A binder for this site on the YopX protein domain-containing protein had to cover exposed aromatic and aliphatic side chains while accommodating the acidic residues around them. Burying nonpolar surface is favorable, but burying a carboxylate without a partner is costly.

Target sequence: MNREIKFRGQKIDTKEWVYGTVAYSEDKKRVYIVEFLEVNRDVDYCFHEVAPKTVGQHTGFKDKNEKSIYEGDILRDEVDNICIVTFIKEWGMFWTISVEEYRAYEAIGIDALDIELVYTFHLENGAFKITGNIYENPKILE

Starting binder, a helical minibinder of 70 residues: SRVERFIYNIERTRNLPMFRRFLDLVLAHAQRKVEREGTPRARAYLAEVRSHLAIFAVVAPEVEAARRAQ

Predicted complex (target, then binder):
């Protein structure tokens, strides 16, 4: 089955989430999510300006409810462990890491991580439930 | 338990080679922390990672064998 590369972003005006491809203004100061629409057998597209720091990539995995998992999502397992979906630049991979590890990675980088093996590779298992994201739930990071 | 969760993750993965590659990256990371820091904490973490690699070495062939028996 073909995997579509997909992004999301939070609209700057309504705070609603939109899904699609990413486009930039000519000066690269504004970021858009481009949604394709079928209208009367034609294809049209709509450009939605989004807050740049809310832009996140689809990981290619789905949660236990078949919802697509995106960068920045907060996941919870059956025993109430919480993790954050994070792109680890040094390894070029999405990982699920604890909230404490996320704070440390954002502050200092990979050298701050003692990677919790119990959370590792959770995305491939499909056992998690999406319970929020760090953009709508910033208090989790305090 | 944390070990039981780790075994469960091995049993559920559809990509054992990538799981092994992941563990190798974590091992290299843990080794670098010992070399850089030299602390009892860094050494304890490395020991934990090595223990999990030993578990993987036992469990993964069993998972592969079970899948082939289908």
């Amino acid at each position: 089955m073909n995997r579509e590369i997909k992004f999301r972003g939070q609209k700057i005006d309504t705070k609603e989430w939109v899904y699609g491809t990413v486009a930039y203004s000519e000066d690269k100061k504004r970021v858009y999510i481009v949604e394709f629409l079928e209208v009367n057998r034609d294809v049209d597209y709509c450009f939605h300006e989004v807050a740049p720091k809310t832009v996140g990539q689809h990981t290619g995995f789905k949660d236990k409810n078949e919802k697509s998992i995106y960068e920045g999502d907060i996941l919870r397992d059956e025993v109430d462990n919480i993790c954050i979906v994070t792109f680890i630049k040094e390894w070029g991979m999405f990982w699920t890491i604890s909230v404490e590890e996320y704070r440390a990675y954002e502050a200092i980088g990979i050298d701050a991580l003692d990677i919790e093996l119990v959370y590792t590779f959770h995305l491939e298992n499909g056992a998690f439930k999406i319970t929020g994201n760090i953009y709508e739930n910033p208090k989790i990071l305090e | 338990s944390r070990v039981e969760r780790f075994i469960y993750n091995i049993e559920r993965t559809r990509n054992l080679p990538m799981f092994r590659r992941f563990l190798d990256l974590v091992l290299a990371h843990a080794q670098r922390k010992v070399e850089r820091e030299g602390t009892p904490r860094a050494r304890a973490y490395l020991a934990e990672v090595r223990s999990h690699l030993a578990i993987f070495a036992v469990v993964a062939p069993e998972v592969e064998a079970a899948r082939r028996a289908q």

All structures and effects on binding described here were computed, not measured. Each candidate was made by editing the reference, the best binder so far, and was then compared with it.

The first candidate changed K to E at position 33 and V to I at position 49. K33 had formed a salt bridge with target D114 and a hydrogen bond to the D111 backbone, while V49 grazed target L117. Introducing these edits lowered the predicted affinity. No reliable pose emerged. A carboxylate facing aspartates may have been repelled, although the effect of I49 could not be separated.

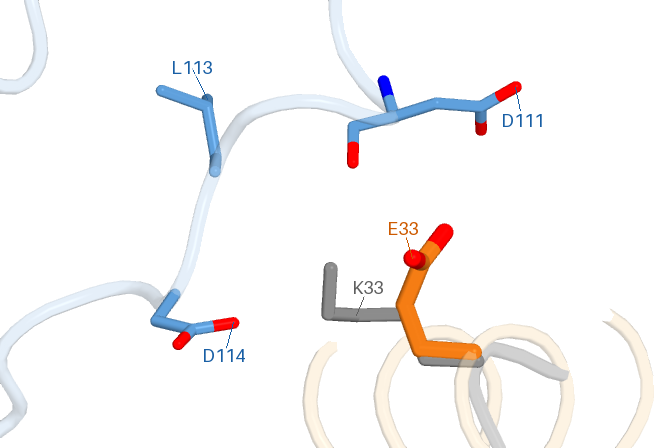
K to E at position 33, overlaid on the reference pose near D111 and D114, with the old side chain gray, the new one orange and target residues blue. Only one of the repeated predictions is pictured each time, with dashes for its possible hydrogen bonds; the text counts only contacts that most of the models share.

Next came R to Y at position 2 and Y to K at position 45. R2 had paired with target E116, and Y45 had rested on target D114 and I115. Modeling suggested that the binder retained its affinity. Y2 lay against target V118, and K45 preserved the tyrosine's hydrogen bond to the I115 backbone, so new contacts may have offset those lost.

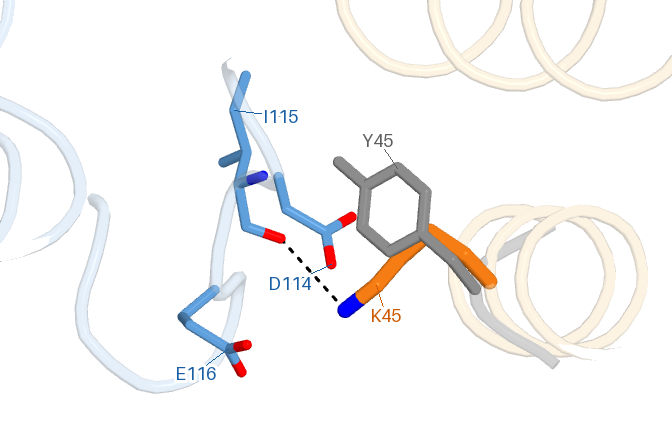
Y to K at position 45, beside target D114, I115 and E116.

Another candidate combined N to R at position 9 with R to E at position 36. N9 had only brushed target V118, T120, H122 and N125, whereas R36 formed a salt bridge with target D111. Under these edits, the computed affinity moved downward. The complex could not be modeled with confidence, and charge reversal opposite D111 was a plausible cause.

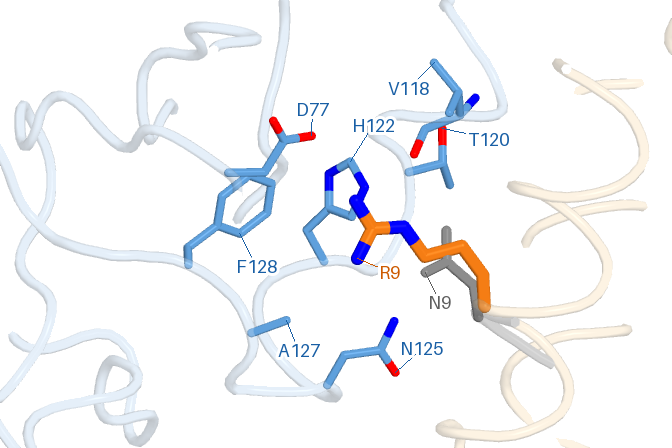
N to R at position 9, overlaid on the reference pose near target V118, H122 and N125.

The edits R to K at position 14 and F to W at position 22 followed. The R14 backbone had hydrogen-bonded to target E124, and F22 had lain against target W95. In the prediction, this mutant looked no better and no worse. K14 kept the bond, which needed no particular side chain. W22 reached target I115, L117, T120 and F121 as well, but the contacts did not explain why this brought no gain.

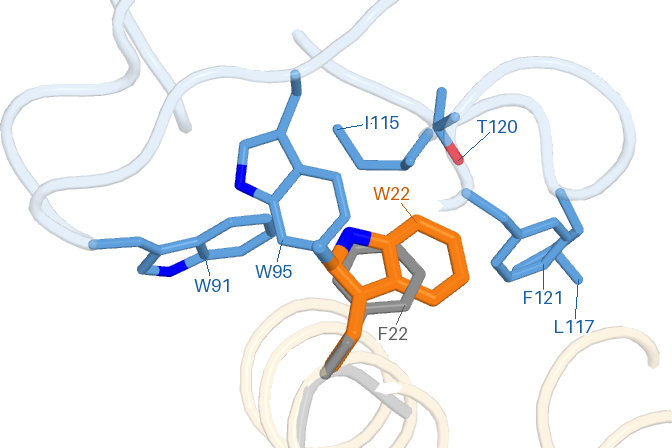
F to W at position 22, among target W95, L117 and F121.

T to R at position 13 was paired with Y to R at position 45. T13 had hydrogen-bonded to target E124, and Y45 had covered target D114 and I115. This variant was predicted to bind less tightly than the reference. Its pose was uncertain. Because lysine had been tolerated at 45, suspicion fell somewhat more on the bulky arginine in the binder's loop.

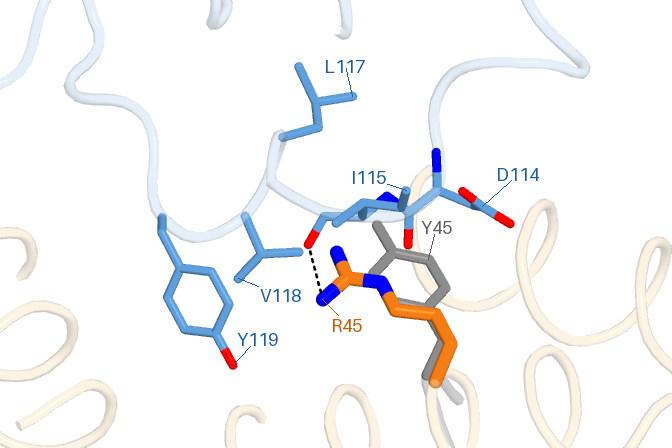
Y to R at position 45, near target D114, I115 and L117.

N to Q at position 9 was then combined with R to E at position 36, again altering the lightly engaged asparagine and the partner of target D111. The edits reduced the modeled affinity. Once more there was no dependable pose. The shared E36 strengthened the case for repulsion, though it was never tested alone.

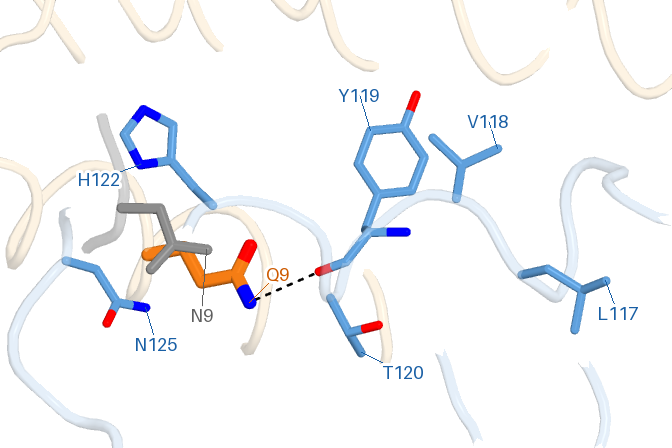
N to Q at position 9, near target V118, H122 and N125.

The next candidate carried V to T at position 26 and R to K at position 36, whose original residues touched target L117 and D111, respectively. Modeling indicated that affinity was maintained. T26, similar in shape to valine, still met L117, and K36 kept the salt bridge. Positive charge at 36 apparently mattered more than which residue supplied it.

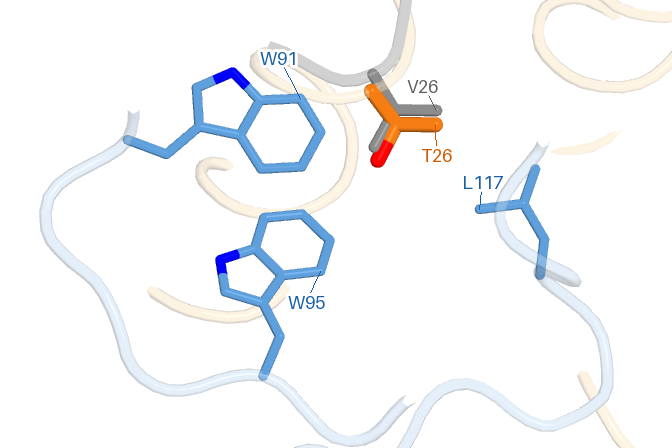
V to T at position 26, beside target W91, W95 and L117.

N to V at position 9 came with L to E at position 53. N9 had skimmed the surface around target V118, and L53 had no lasting target contact. The computed affinity hardly moved. V9 settled against target F121 and E53 stayed clear, but binder R2 and T13 lost their polar contacts, perhaps canceling any benefit.

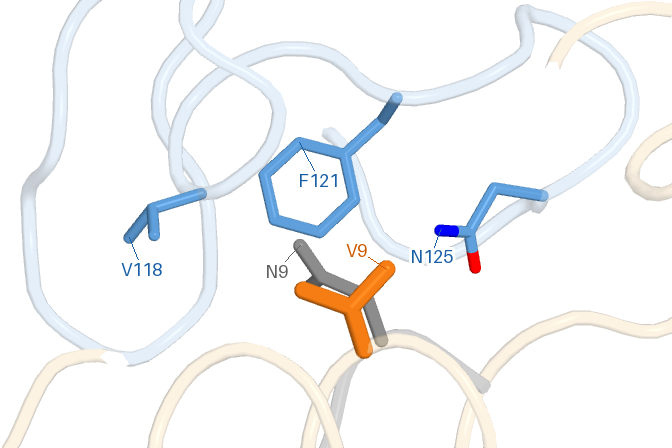
N to V at position 9, with the old binder overlaid on the new pose near target V118, F121 and N125.

Another candidate changed N to Y at position 9, the residue loosely facing target V118 and H122, and F to K at position 22, the neighbor of target W95. It looked like a large improvement in predicted binding and became the reference. Y9 packed against target V118, H122 and F128. K22 ran along target M93, W95, T120 and F121, hydrogen-bonded to the F94 and T120 backbones, and formed a salt bridge with E124. Lysine probably suited this mixed surface because its methylene groups could pack while its amine found polar partners. The two edits shared the credit.

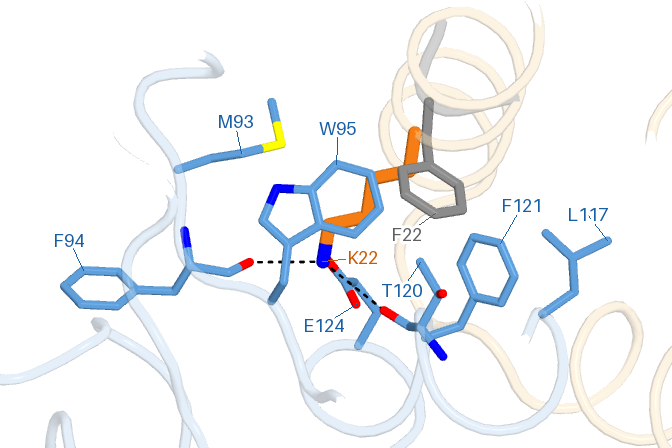
F to K at position 22, among target F94, W95, T120 and E124.

On this background came R to Q at position 2, replacing the partner of target E116, and K to Y at position 22, replacing the partner of target E124. The variant was expected to bind less tightly. Q2 made no stable contact. Y22 kept the packing and the F94 bond but lost the T120 bond and the salt bridge. Since the bridge from R2 had earlier seemed dispensable, the missing amine at 22 was the likelier cause.

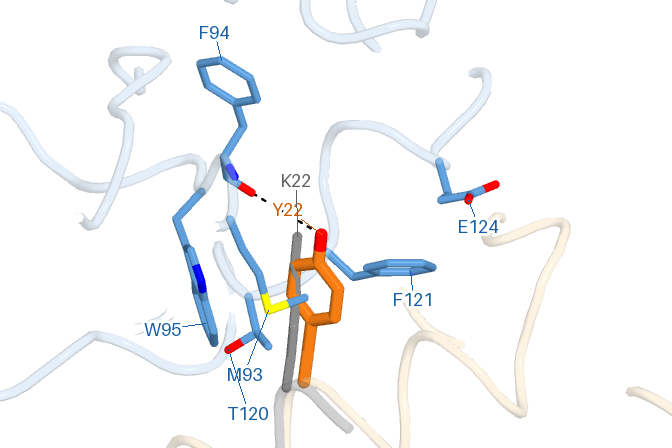
K to Y at position 22, among target F94, W95, T120 and E124.

The next edits were R to L at position 5 and M to R at position 18. R5 had paired with target D77 and touched V79 and V118, while M18 lay on target M93 and E124. Introducing them raised the predicted affinity, and both were carried forward. L5 only grazed V118. R18 extended its packing to target F61, hydrogen-bonded to the F94 backbone and formed a salt bridge with E124. These additions may have outweighed the loss at D77, but neither edit was isolated.

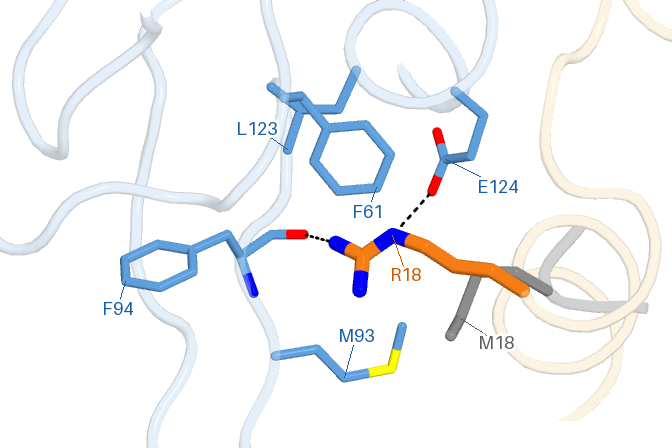
M to R at position 18, near target F61, F94 and E124.

F to I at position 6 accompanied T to I at position 13. F6 had rested on target F121, and T13 now barely reached target E124 and N125. Modeling suggested a large loss of affinity. I6 nearly lost contact with F121, which I13 met instead. Binder Y9 left target F128, and binder R18 lost its bond to F94, suggesting that the altered packing disturbed neighboring contacts.

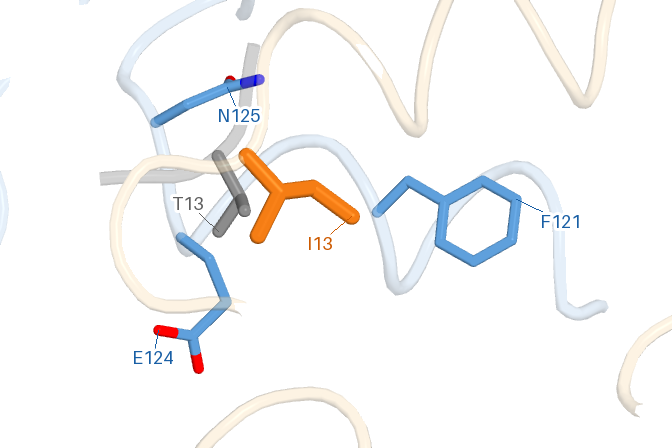
T to I at position 13, near target F121, E124 and N125.

N to H at position 15 was tested with L to Y at position 25. N15 had brushed target E124, and L25 had sat against target W91 and W95. The computed affinity fell. H15 remained peripheral, while Y25 added contact with target M93. The contacts left the decline unexplained.

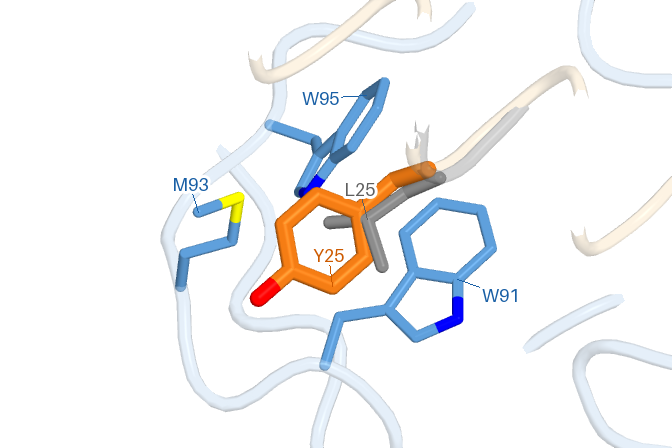
L to Y at position 25, beside target W91, M93 and W95.

R to M at position 18 and F to Q at position 19 replaced partners of target E124 and F121, respectively. The mutant looked equivalent to the reference in the model. M18 barely reached target M93 and E124, whereas Q19 stayed against F121 and hydrogen-bonded to target T120. Either other contacts compensated, or R18 mattered less than its interactions implied.

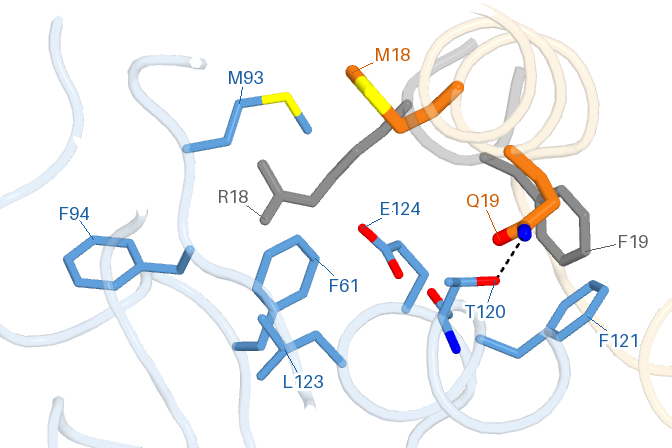
R to M at position 18 and F to Q at position 19, near target M93, T120, F121 and E124.

Another pairing was F to A at position 19 and R to F at position 21, whose original residues touched target F121 and M93, respectively. It was predicted to bind about as tightly as the reference. A19 and F21 kept those same partners, suggesting that position 19 did not need a ring.

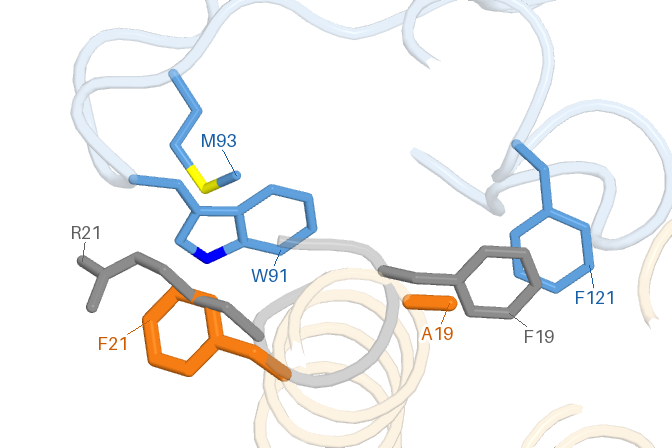
F to A at position 19 and R to F at position 21, near target W91, M93 and F121.

R to N at position 14 was joined with F to Q at position 19. R14 had shared a backbone hydrogen bond with target E124, and F19 had touched target F121. These edits left the predicted affinity essentially unchanged. N14 had no persistent contact, while Q19 again bonded to target T120, so the loop's hydrogen bond appeared replaceable.

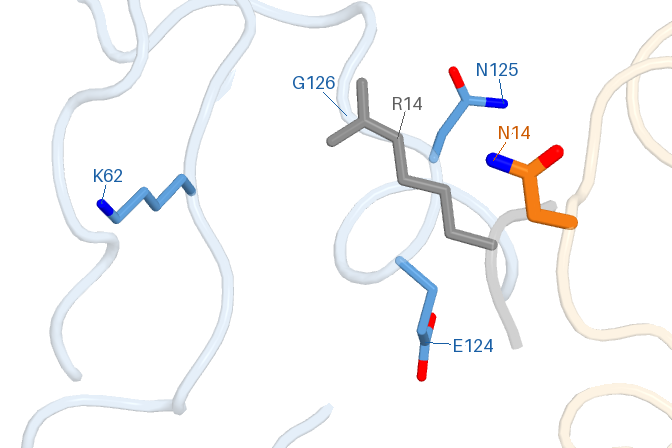
R to N at position 14, near target K62, E124 and N125.

The best design overall therefore carried R to L at position 5, N to Y at position 9, M to R at position 18 and F to K at position 22. Its interface was modeled with confidence, and its predicted binding was far better than that of the starting binder.

Final sequence: SRVELFIYYIERTRNLPRFRRKLDLVLAHAQRKVEREGTPRARAYLAEVRSHLAIFAVVAPEVEAARRAQ

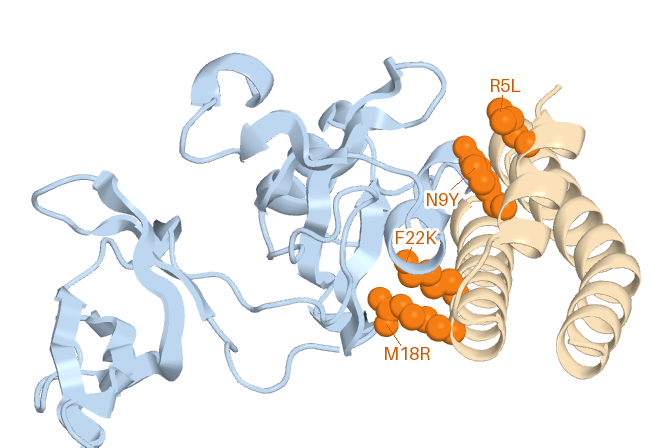
The final complex, with the target pale blue, the binder pale orange and the side chains that differ from the start as orange spheres.

The predictions favored a binder with tyrosine at 9, covering target V118, H122 and F128, and lysine at 22, crossing W95 and F121 to reach E124 and backbone carbonyls. Arginine at 18 fitted the same region, though it was not clearly required. Phenylalanine at 6 against target F121, leucine at 25 against W91 and W95, and positive charges at 33 and 36 facing D114 and D111 were best retained, while positions 14 and 19 were permissive. Because edits came in pairs, the warnings remained inferences: avoid acidic residues at 33 and 36, larger side chains at 13, and an aromatic ring in place of the lysine at 22.